Client: The site on this target is a chemical patchwork. Arginines and lysines give it positive charge, an exposed tryptophan and histidine offer flat aromatic faces, and a few leucines and a valine form a small greasy patch. A binder has to satisfy all three on one surface. The target is calpastatin from Sphingomonadales, possibly a single domain of it, and the starting binder is a 94-residue helical miniprotein.
Target sequence: MARLERFLDAQRRIYPQALAELRAGDKRSHWMWFIFPQIAGLGRSETARFYAIADLAEAREYLAHPVLGPRLEECTGAMLEWAGKRSAPAILGEVDALKFRSSMTLFEAAGGSERFARGIEAFCGNHRDARTLERIGGTPDASALES
Starting binder: SFEELEKFANDDFIKNFMKKQLKKVAKILKKAKSKEEREYLLNIARRILKKILRKKFKKYEKKENIDVEEIDIHDKISEILMDFEAKLEKKLSQ

This is the structural model for those sequences.
């Protein structure tokens, strides 16, 4: 509950700009950590740790949040407008494209809408982020080889 | 190591470079004749500073043979630029 305030604080002034940049297909400012949050353990910087989602329970809280959940859906939708037209690296840059895959993997696993799976399909070759899956569910099982 | 990357990011070399860039960019942006021109020039500054910082960090990584991932370097540069832009906004409002 209180731990999600950091996302509301970060987004308060930047959210319209972040959404506009996504709709333009060209990320220009610094918002990846708190617009497309990722599971803890992927980034080591103080900022990455501060905005990291601790576990599936926090990811579910994020999705259920009356402001943050709809915003994540809206930003994912803005990315999907570019499906087939621009790649994730072209829109976000190489590293942030990997963060996008991590974020979509996390929120799909948290039980989010089909948009997150569609994002993985459209921008990530339908490959989930193994590092994210490992951190939320332990060691990846042999079924990762099936896909 | 990551600790070595943190030390480099906070080194006077980087801090003094960023202080010089702040003064330079603020002066350029104060001369902008419209909000649109200001945003255009800011975007150019972002791209140039990101490239320069990446070059400095990659050179340090290679010289010191530190074991860090691309995400670590990317994140440190992003933090530096976020701080830079916060300071820039404050300076422009004076």
């Amino acid at each position: 509950m209180a731990r999600l305030e950091r996302f509301l604080d970060a987004q308060r002034r930047i959210y319209p700009q972040a959404l506009a940049e996504l709709r333009a297909g060209d990320k220009r400012s610094h918002w990846m950590w708190f617009i497309f949050p990722q599971i803890a353990g992927l980034g080591r910087s103080e900022t990455a740790r501060f905005y990291a989602i601790a576990d599936l329970a926090e990811a579910r809280e994020y999705l259920a949040h009356p402001v943050l959940g709809p915003r994540l859906e809206e930003c994912t939708g803005a990315m999907l407008e570019w499906a087939g037209k621009r790649s994730a690296p072209a829109i976000l840059g190489e590293v942030d494209a990997l963060k996008f895959r991590s974020s979509m993997t996390l929120f799909e696993a948290a039980g989010g809408s089909e948009r997150f799976a569609r994002g993985i399909e459209a921008f990530c070759g339908n490959h989930r982020d193994a590092r994210t899956l490992e951190r939320i569910g332990g060691t990846p099982d042999a079924s990762a080889l099936e896909s | 190591s990551f600790e070595e990357l943190e030390k480099f990011a906070n080194d006077d070399f980087i801090k003094n470079f960023m202080k010089k860039q702040l003064k330079k960019v603020a002066k350029i942006l104060k001369k902008a004749k419209s909000k649109e021109e200001r945003e255009y020039l800011l975007n150019i500054a972002r791209r140039i500073l990101k490239k320069i910082l990446r070059k400095k960090f990659k050179k340090y990584e290679k010289k010191e043979n530190i074991d860090v991932e691309e995400i670590d370097i990317h994140d440190k540069i992003s933090e530096i630029l976020m701080d830079f832009e916060a300071k820039l906004e404050k300076k422009l409002s004076q």

Consultant: Both the structures and the verdicts I give are computed estimates of interface quality, with no experiment behind them. In the starting model, helix 4 of the binder does most of the work, with helix 3 and the N-terminal loop helping at the edge. Each step is judged against the best design so far, the baseline.

Client: The first step pairs Ala45→Val on helix 3 with Ile71→Trp on helix 4. For binding to the target, is this variant an upgrade or a downgrade?

Consultant: An upgrade, by prediction, so both mutations enter the baseline. Binder residue 45 has no steady target contact before or after. At 71, isoleucine packs on the target's Val95 and Lys99, while tryptophan packs on Leu42, Leu98 and Lys99. Nearby, binder Asp72 gains a hydrogen bond to the backbone of target Arg44, and binder Asp75 gains one to target Trp33. The larger aromatic surface probably suits the greasy patch, though the two mutations are not separated.

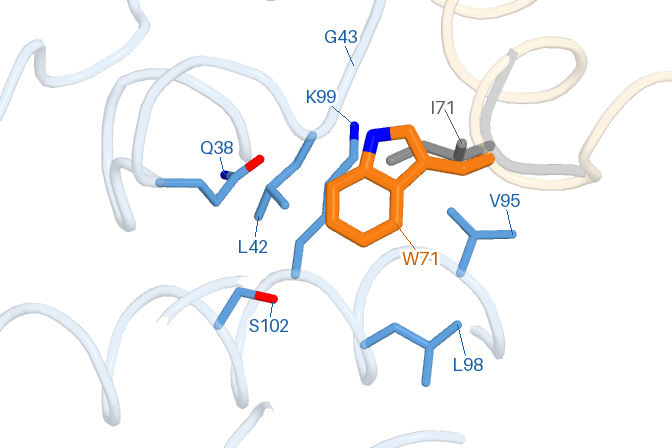
Close-up of Ile71→Trp, with the old side chain gray, the new one orange and target residues, including Leu42, Leu98 and Lys99, in blue. Each close-up shows one of several predicted models, with close polar atoms joined by dashes; some don't hold up in repeat predictions, and the text doesn't count them.

Client: From that baseline, take Trp71→Ser and Met82→Thr, both on helix 4. How would binding to the target shift?

Consultant: It would probably weaken, and by a large margin. Ser71 makes only slight contact with target Val95, losing Leu42, Leu98 and Lys99. Met82 packs on the target's His30 and Trp33, and Thr82 only grazes them. Binder Asp75 also loses its contacts with Trp33. Both new side chains are smaller and more polar, which likely leaves greasy surface uncovered. The baseline stands, and the blame can't be divided.

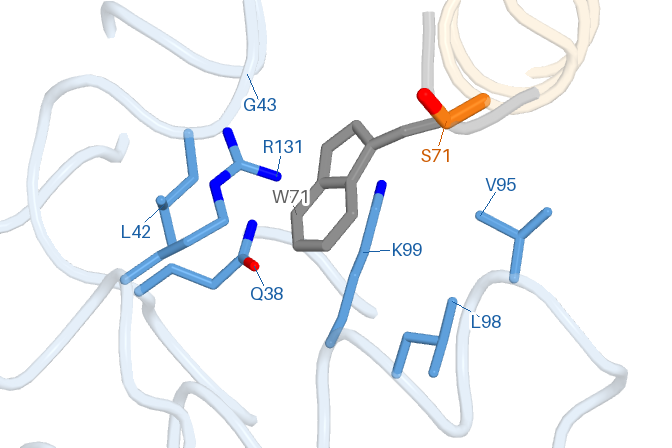
Close-up of Trp71→Ser beside target residues Leu42, Val95, Leu98 and Lys99.

Client: Next, Asp75→Ser and Glu85→Asp, again on helix 4. How do they change affinity for the target?

Consultant: They probably lower it, by a lot, and neither is kept. Asp75 has a salt bridge with target Lys99, plus a hydrogen bond to and packing on Trp33. Ser75 keeps only the packing. Glu85 hydrogen-bonds to target His30, a contact that nearly vanishes with the shorter aspartate. A new salt bridge between binder Arg47 and target Asp26 doesn't rescue the pair. Losing a negative charge beside a lysine is a likely part of the cost.

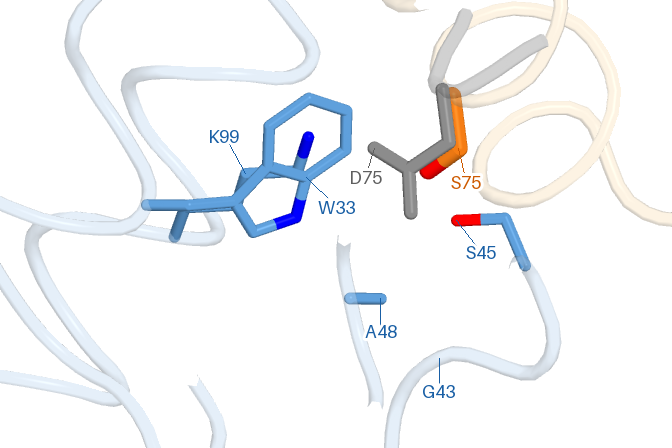
Close-up of Asp75→Ser beside target residues Trp33, Ser45 and Lys99.

Client: Glu79→Leu, a single mutation on helix 4. Classify its effect on interface affinity: enhancing, neutral or detrimental?

Consultant: Detrimental, in the predictions, so the baseline is unchanged. Glu79 hydrogen-bonds to the target's Ser45 and Thr47 and to the backbone of Glu46 and Thr47, and it packs on Trp33 and Thr47. Leu79 keeps only the packing on Thr47. Leucine can't hydrogen-bond through its side chain, so this polar stretch probably goes unsatisfied.

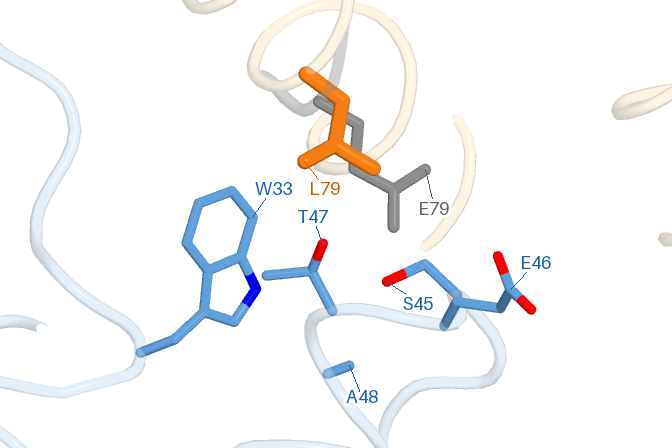
Close-up of Glu79→Leu beside target residues Trp33, Ser45, Glu46 and Thr47.

Client: Glu70→Asp, at the start of helix 4. For binding to the target, is it an upgrade or a downgrade?

Consultant: Neither; the model expects a sideways move, and the mutation is not adopted. Residue 70 has only a faint contact with target Val95, whichever acid is there. Binder Glu79 loses its hydrogen bond to the backbone of Glu46, without a visible penalty. The charge is the same and little rests on this position, which likely explains the result.

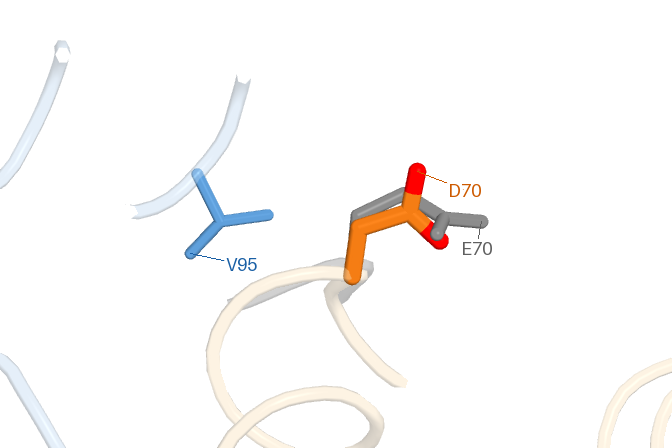
Close-up of Glu70→Asp beside target residue Val95.

Client: Glu79→Gln together with Glu85→Asp. How would binding to the target shift?

Consultant: It would likely weaken, and the baseline holds. Gln79 keeps a hydrogen bond to and packing on target Thr47, but loses Ser45, the backbone contacts and Trp33. Asp85 again has little hold on target His30. Binder Asp72 also loses its hydrogen bond to the backbone of Arg44. Glutamine is close to glutamate in size but lacks its charge, which may matter here, though Glu85→Asp could share the blame.

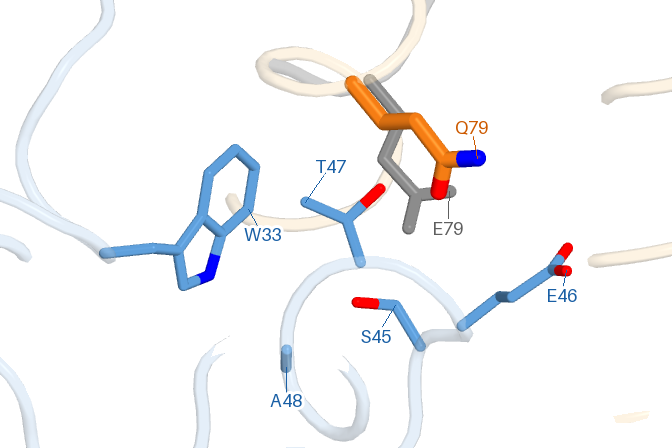
Close-up of Glu79→Gln beside target residues Trp33, Ser45, Glu46 and Thr47.

Client: Asp72→Asn and Glu89→Leu, both on helix 4. How do they change affinity for the target?

Consultant: They probably leave it unchanged, and neither is carried forward. Asn72 keeps both the hydrogen bond to the backbone of target Arg44 and the packing on that residue. Glu89 only grazes target Arg13, and Leu89 has no steady contact. Asparagine matches aspartate in size and can still hydrogen-bond, so the swap is plausibly tolerated.

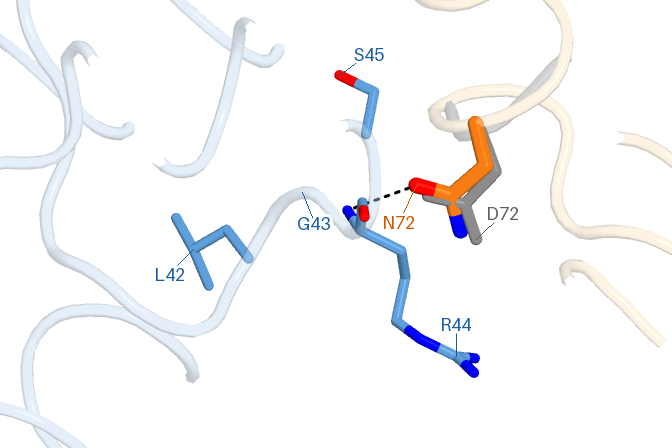
Close-up of Asp72→Asn beside target residues Leu42, Arg44 and Ser45.

Client: Two prolines: Leu5→Pro on helix 1 and Glu69→Pro in the loop before helix 4. Classify their effect on interface affinity.

Consultant: Enhancing, by prediction, so both join the baseline. Residue 5 touches nothing on the target either way. Glu69 has a salt bridge with target Arg131, and Pro69 gives it up. Elsewhere, binder Arg47 gains a salt bridge with target Asp26, Trp71 adds packing on Gly43, and Glu79 loses its packing on Trp33. These mixed contacts don't clearly explain the gain. Proline is rigid and may steady the binder, but that is a guess, and the two mutations are not separated.

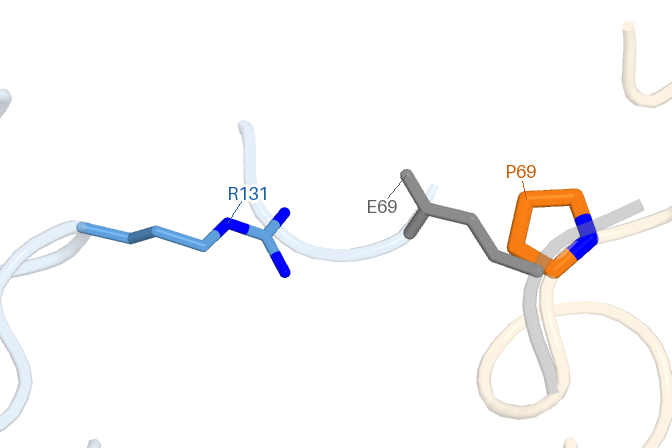
Close-up of Glu69→Pro beside target residue Arg131.

Client: Lys24→Ile on helix 2. For binding to the target, is it an upgrade or a downgrade?

Consultant: Neither; the prediction is a sideways move, and the baseline keeps Lys24. Neither side chain has a steady contact with the target, so a change of charge and polarity here probably has little to act on.

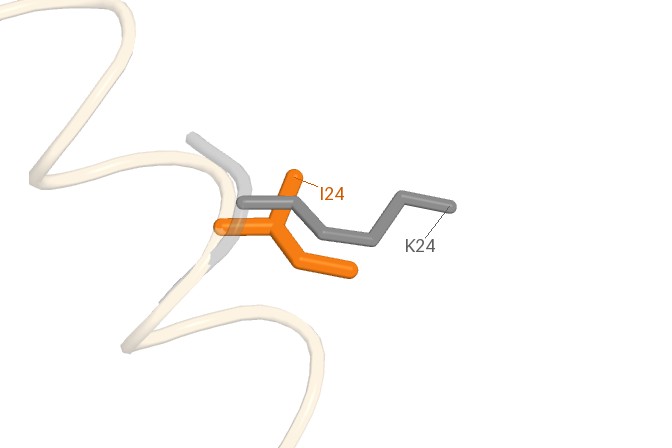
Close-up of Lys24→Ile, with no target residue near enough to be drawn.

Client: Ser1→Tyr at the N-terminus, with Met82→Thr on helix 4. How would binding to the target shift?

Consultant: It would probably weaken greatly, so neither is adopted. Residue 1 has no steady contact before or after. Met82 packs on target His30 and Trp33, while Thr82 only brushes His30. New packing by binder Arg46 on target Arg28, and by Trp71 on Arg131, doesn't make up for it. The likelier culprit is the loss of methionine's larger greasy surface, though Ser1→Tyr is not cleared.

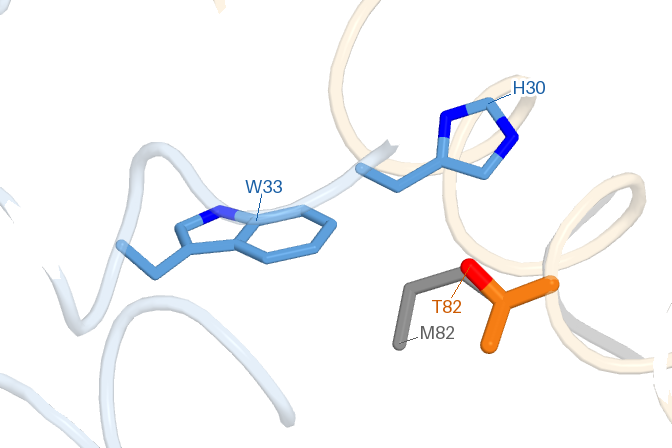
Close-up of Met82→Thr beside target residues His30 and Trp33.

Client: Glu70→Arg and Leu81→Gln, both on helix 4. How do they change affinity for the target?

Consultant: They probably leave it unchanged, and the baseline stays put. Arg70 makes only faint contact with the target's Glu94 and Val95, much as Glu70 did with Val95. Gln81 packs on target His30, just as Leu81 does. The Ser1 backbone gains a hydrogen bond to target Arg44, and binder Asp72 gains a salt bridge with it. The direct contacts barely change, which is probably why the prediction doesn't either.

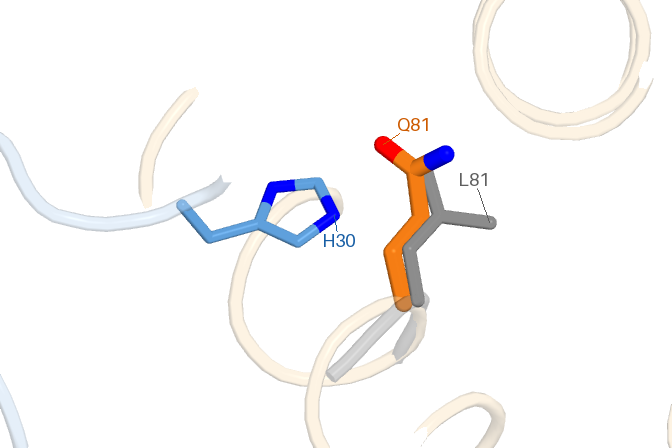
Close-up of Leu81→Gln beside target residue His30.

Client: Arg47→Lys on helix 3 and Asp75→Tyr on helix 4. Classify their effect on interface affinity.

Consultant: Detrimental, and strongly so in the predictions; neither is kept. In the baseline, Arg47 has a salt bridge with target Asp26. Asp75 has one with Lys99, and also hydrogen-bonds to and packs on Trp33 and Ser45. The variant's placement on the target isn't modelled reliably, so its new contacts can't be read. Tyrosine lacks the negative charge that meets Lys99, which may be part of the problem.

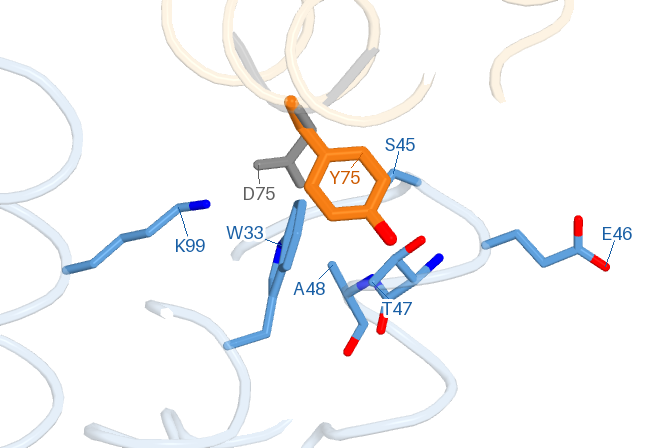
Close-up of Asp75→Tyr, laid onto the earlier design's pose, beside target residues Trp33, Ser45 and Lys99.

Client: Arg46→Lys on helix 3 and Asp72→Glu on helix 4. For binding to the target, is this variant an upgrade or a downgrade?

Consultant: A downgrade, and a large one by prediction, so the baseline remains. Lys46 trades packing on target Ser29 for a hydrogen bond to the backbone of Arg28. Glu72 keeps the hydrogen bond to the backbone of Arg44 and adds packing there. Trp71 loses Gly43, and binder Asp75 loses its hydrogen bonds to Trp33 and Ser45. The contacts at the mutated positions don't account for so large a drop. Glutamate's extra length may fit poorly, but that is unproven.

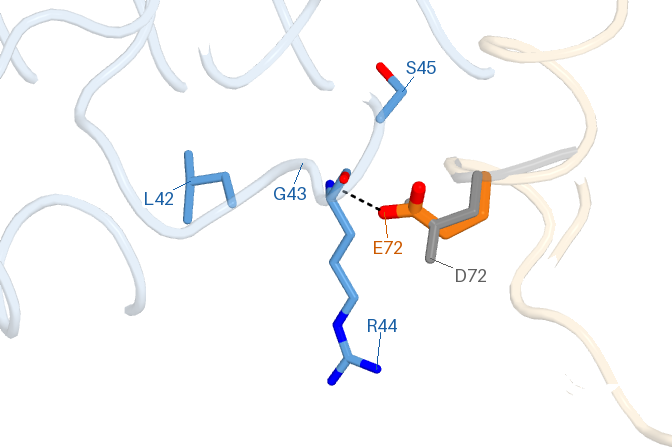
Close-up of Asp72→Glu beside target residues Leu42, Arg44 and Ser45.

Client: Phe2→Leu in the N-terminal loop, with Trp71→Ile on helix 4. How would binding to the target shift?

Consultant: It would probably weaken by a wide margin, and both are dropped. Phe2 packs on target Arg44 and Ser45, and Leu2 has no steady contact. Trp71 covers Leu42, Gly43, Leu98 and Lys99, whereas Ile71 reaches only Val95 and Lys99. Two aromatic rings are lost at once, probably exposing target surface, and this pair can't say which matters more.

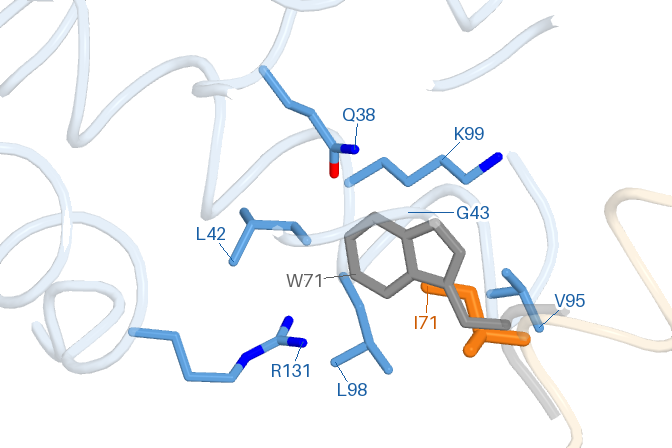
Close-up of Trp71→Ile beside target residues Leu42, Val95, Leu98 and Lys99.

Client: Arg46→Ser on helix 3 and Asp72→Leu on helix 4. How do they change affinity for the target?

Consultant: They probably lower it, by a lot, and the baseline is untouched. Arg46 packs on target Ser29, and Asp72 hydrogen-bonds to the backbone of Arg44. The model can't place this variant dependably, so no replacement contacts can be described. Leucine can't form the polar contact that aspartate makes, a likely but unisolated factor.

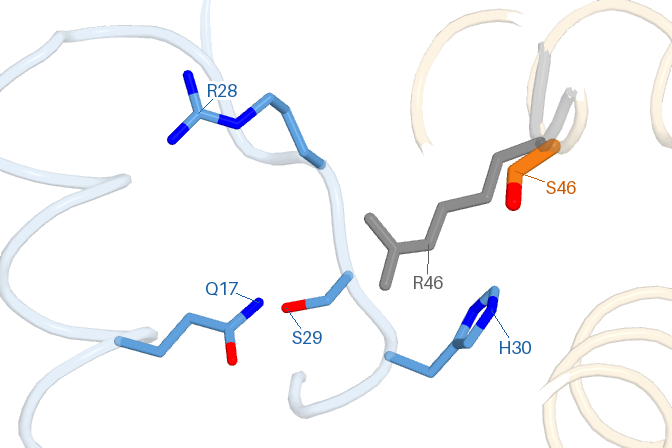
Close-up of Arg46→Ser, laid onto the earlier design's pose, beside target residues Arg28, Ser29 and His30.

Client: Trp71→Ser and Asp72→Glu, neighbors on helix 4. Classify their effect on interface affinity.

Consultant: Detrimental, again by a large predicted margin, and neither is retained. Ser71 just grazes target Val95, giving up Leu42, Gly43, Leu98 and Lys99. Glu72 does form a salt bridge with Arg44, but binder Arg47 loses its own with Asp26, and Asp75 loses its hydrogen bonds to Trp33 and Ser45. One added charge contact probably can't replace the tryptophan's broad greasy surface.

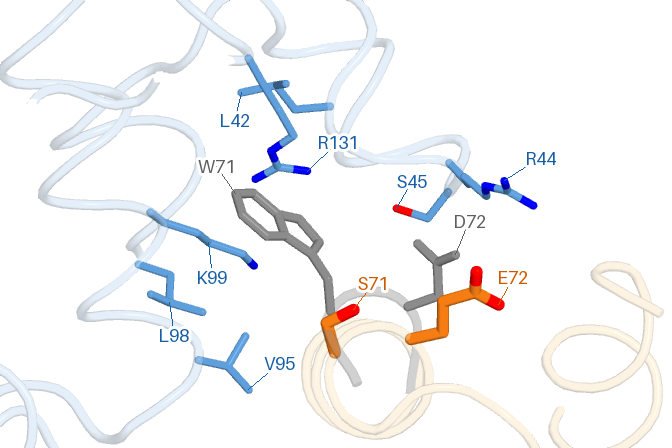
Close-up of Trp71→Ser and Asp72→Glu beside target residues Leu42, Arg44, Leu98 and Lys99.

Client: Ser78→Thr, alone, on helix 4. For binding to the target, is it an upgrade or a downgrade?

Consultant: An upgrade, by prediction, and it joins the baseline. Ser78 packs on target Trp33; Thr78 packs on both Trp33 and His30. Binder Asp72 swaps its hydrogen bond to the backbone of Arg44 for a salt bridge with that residue, while Asp75 loses its hydrogen bonds to Trp33 and Ser45. Threonine's extra methyl group probably helps by covering more of the aromatic pair.

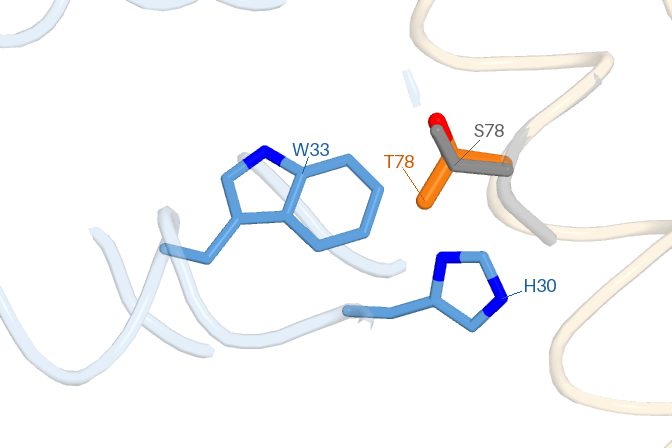
Close-up of Ser78→Thr beside target residues His30 and Trp33.

Client: Phe2→Leu and Trp71→Ile, now on the baseline that carries Thr78. How would binding to the target shift?

Consultant: It would probably weaken, once more by a large margin, so both are rejected. This time Leu2 keeps the packing on target Arg44 and Ser45. Ile71 still gives up Leu42 and Leu98, holding Val95 and Lys99. With the contacts at 2 preserved, the smaller side chain at 71 looks the likelier cause, though the pair is still not separated.

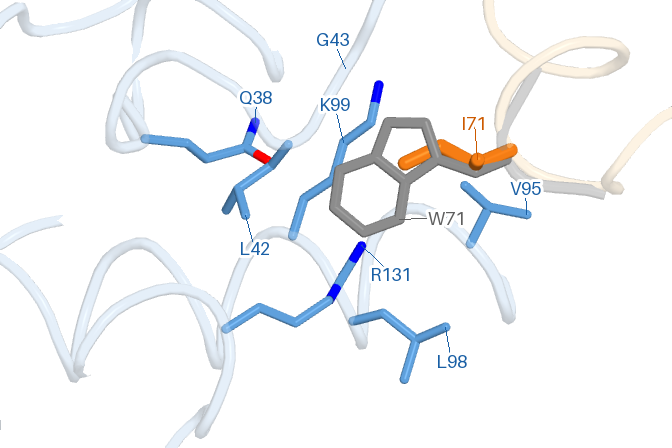
Close-up of Trp71→Ile beside target residues Leu42, Val95, Leu98 and Lys99.

Client: Which design stands as the overall best?

Consultant: The one carrying Leu5→Pro, Ala45→Val, Glu69→Pro, Ile71→Trp and Ser78→Thr. It is predicted to be far better than the start, with a confidently modelled interface.
Final binder: SFEEPEKFANDDFIKNFMKKQLKKVAKILKKAKSKEEREYLLNIVRRILKKILRKKFKKYEKKENIDVPEWDIHDKITEILMDFEAKLEKKLSQ

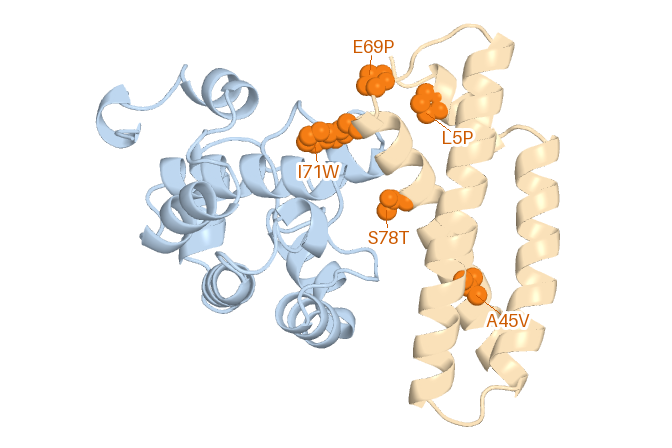
The whole final complex, with the target pale blue, the binder pale orange and the side chains that differ from the start as orange spheres.

Client: So what does this target want from a binder?

Consultant: The predictions favor a helix that alternates greasy and acidic contacts. Position 71 wants a large aromatic over target Leu42, Leu98 and Lys99; serine or isoleucine there always comes with a large predicted loss, though always alongside another mutation. Position 75 wants aspartate, facing Lys99 and Trp33. Position 79 wants glutamate for Ser45 and Thr47: leucine alone is predicted to be worse, and glutamine is worse in a pair.

Around target His30 and Trp33, threonine is favored at 78 and methionine at 82, the latter judged only from pairs. Position 72 seems to accept aspartate or asparagine, while glutamate and leucine appear only in heavily losing pairs. Keeping Glu85 looks prudent for His30, but its effect is never isolated, and the same goes for Phe2, Arg46 and Arg47. Positions 24 and 70 look permissive, as does 81 for leucine or glutamine.

What to avoid, then, is shrinking the greasy contacts or removing the acids that face Lys99 and the Ser45–Thr47 stretch. Nor is every salt bridge worth defending: the one from Glu69 to Arg131 disappears in a step predicted to improve binding.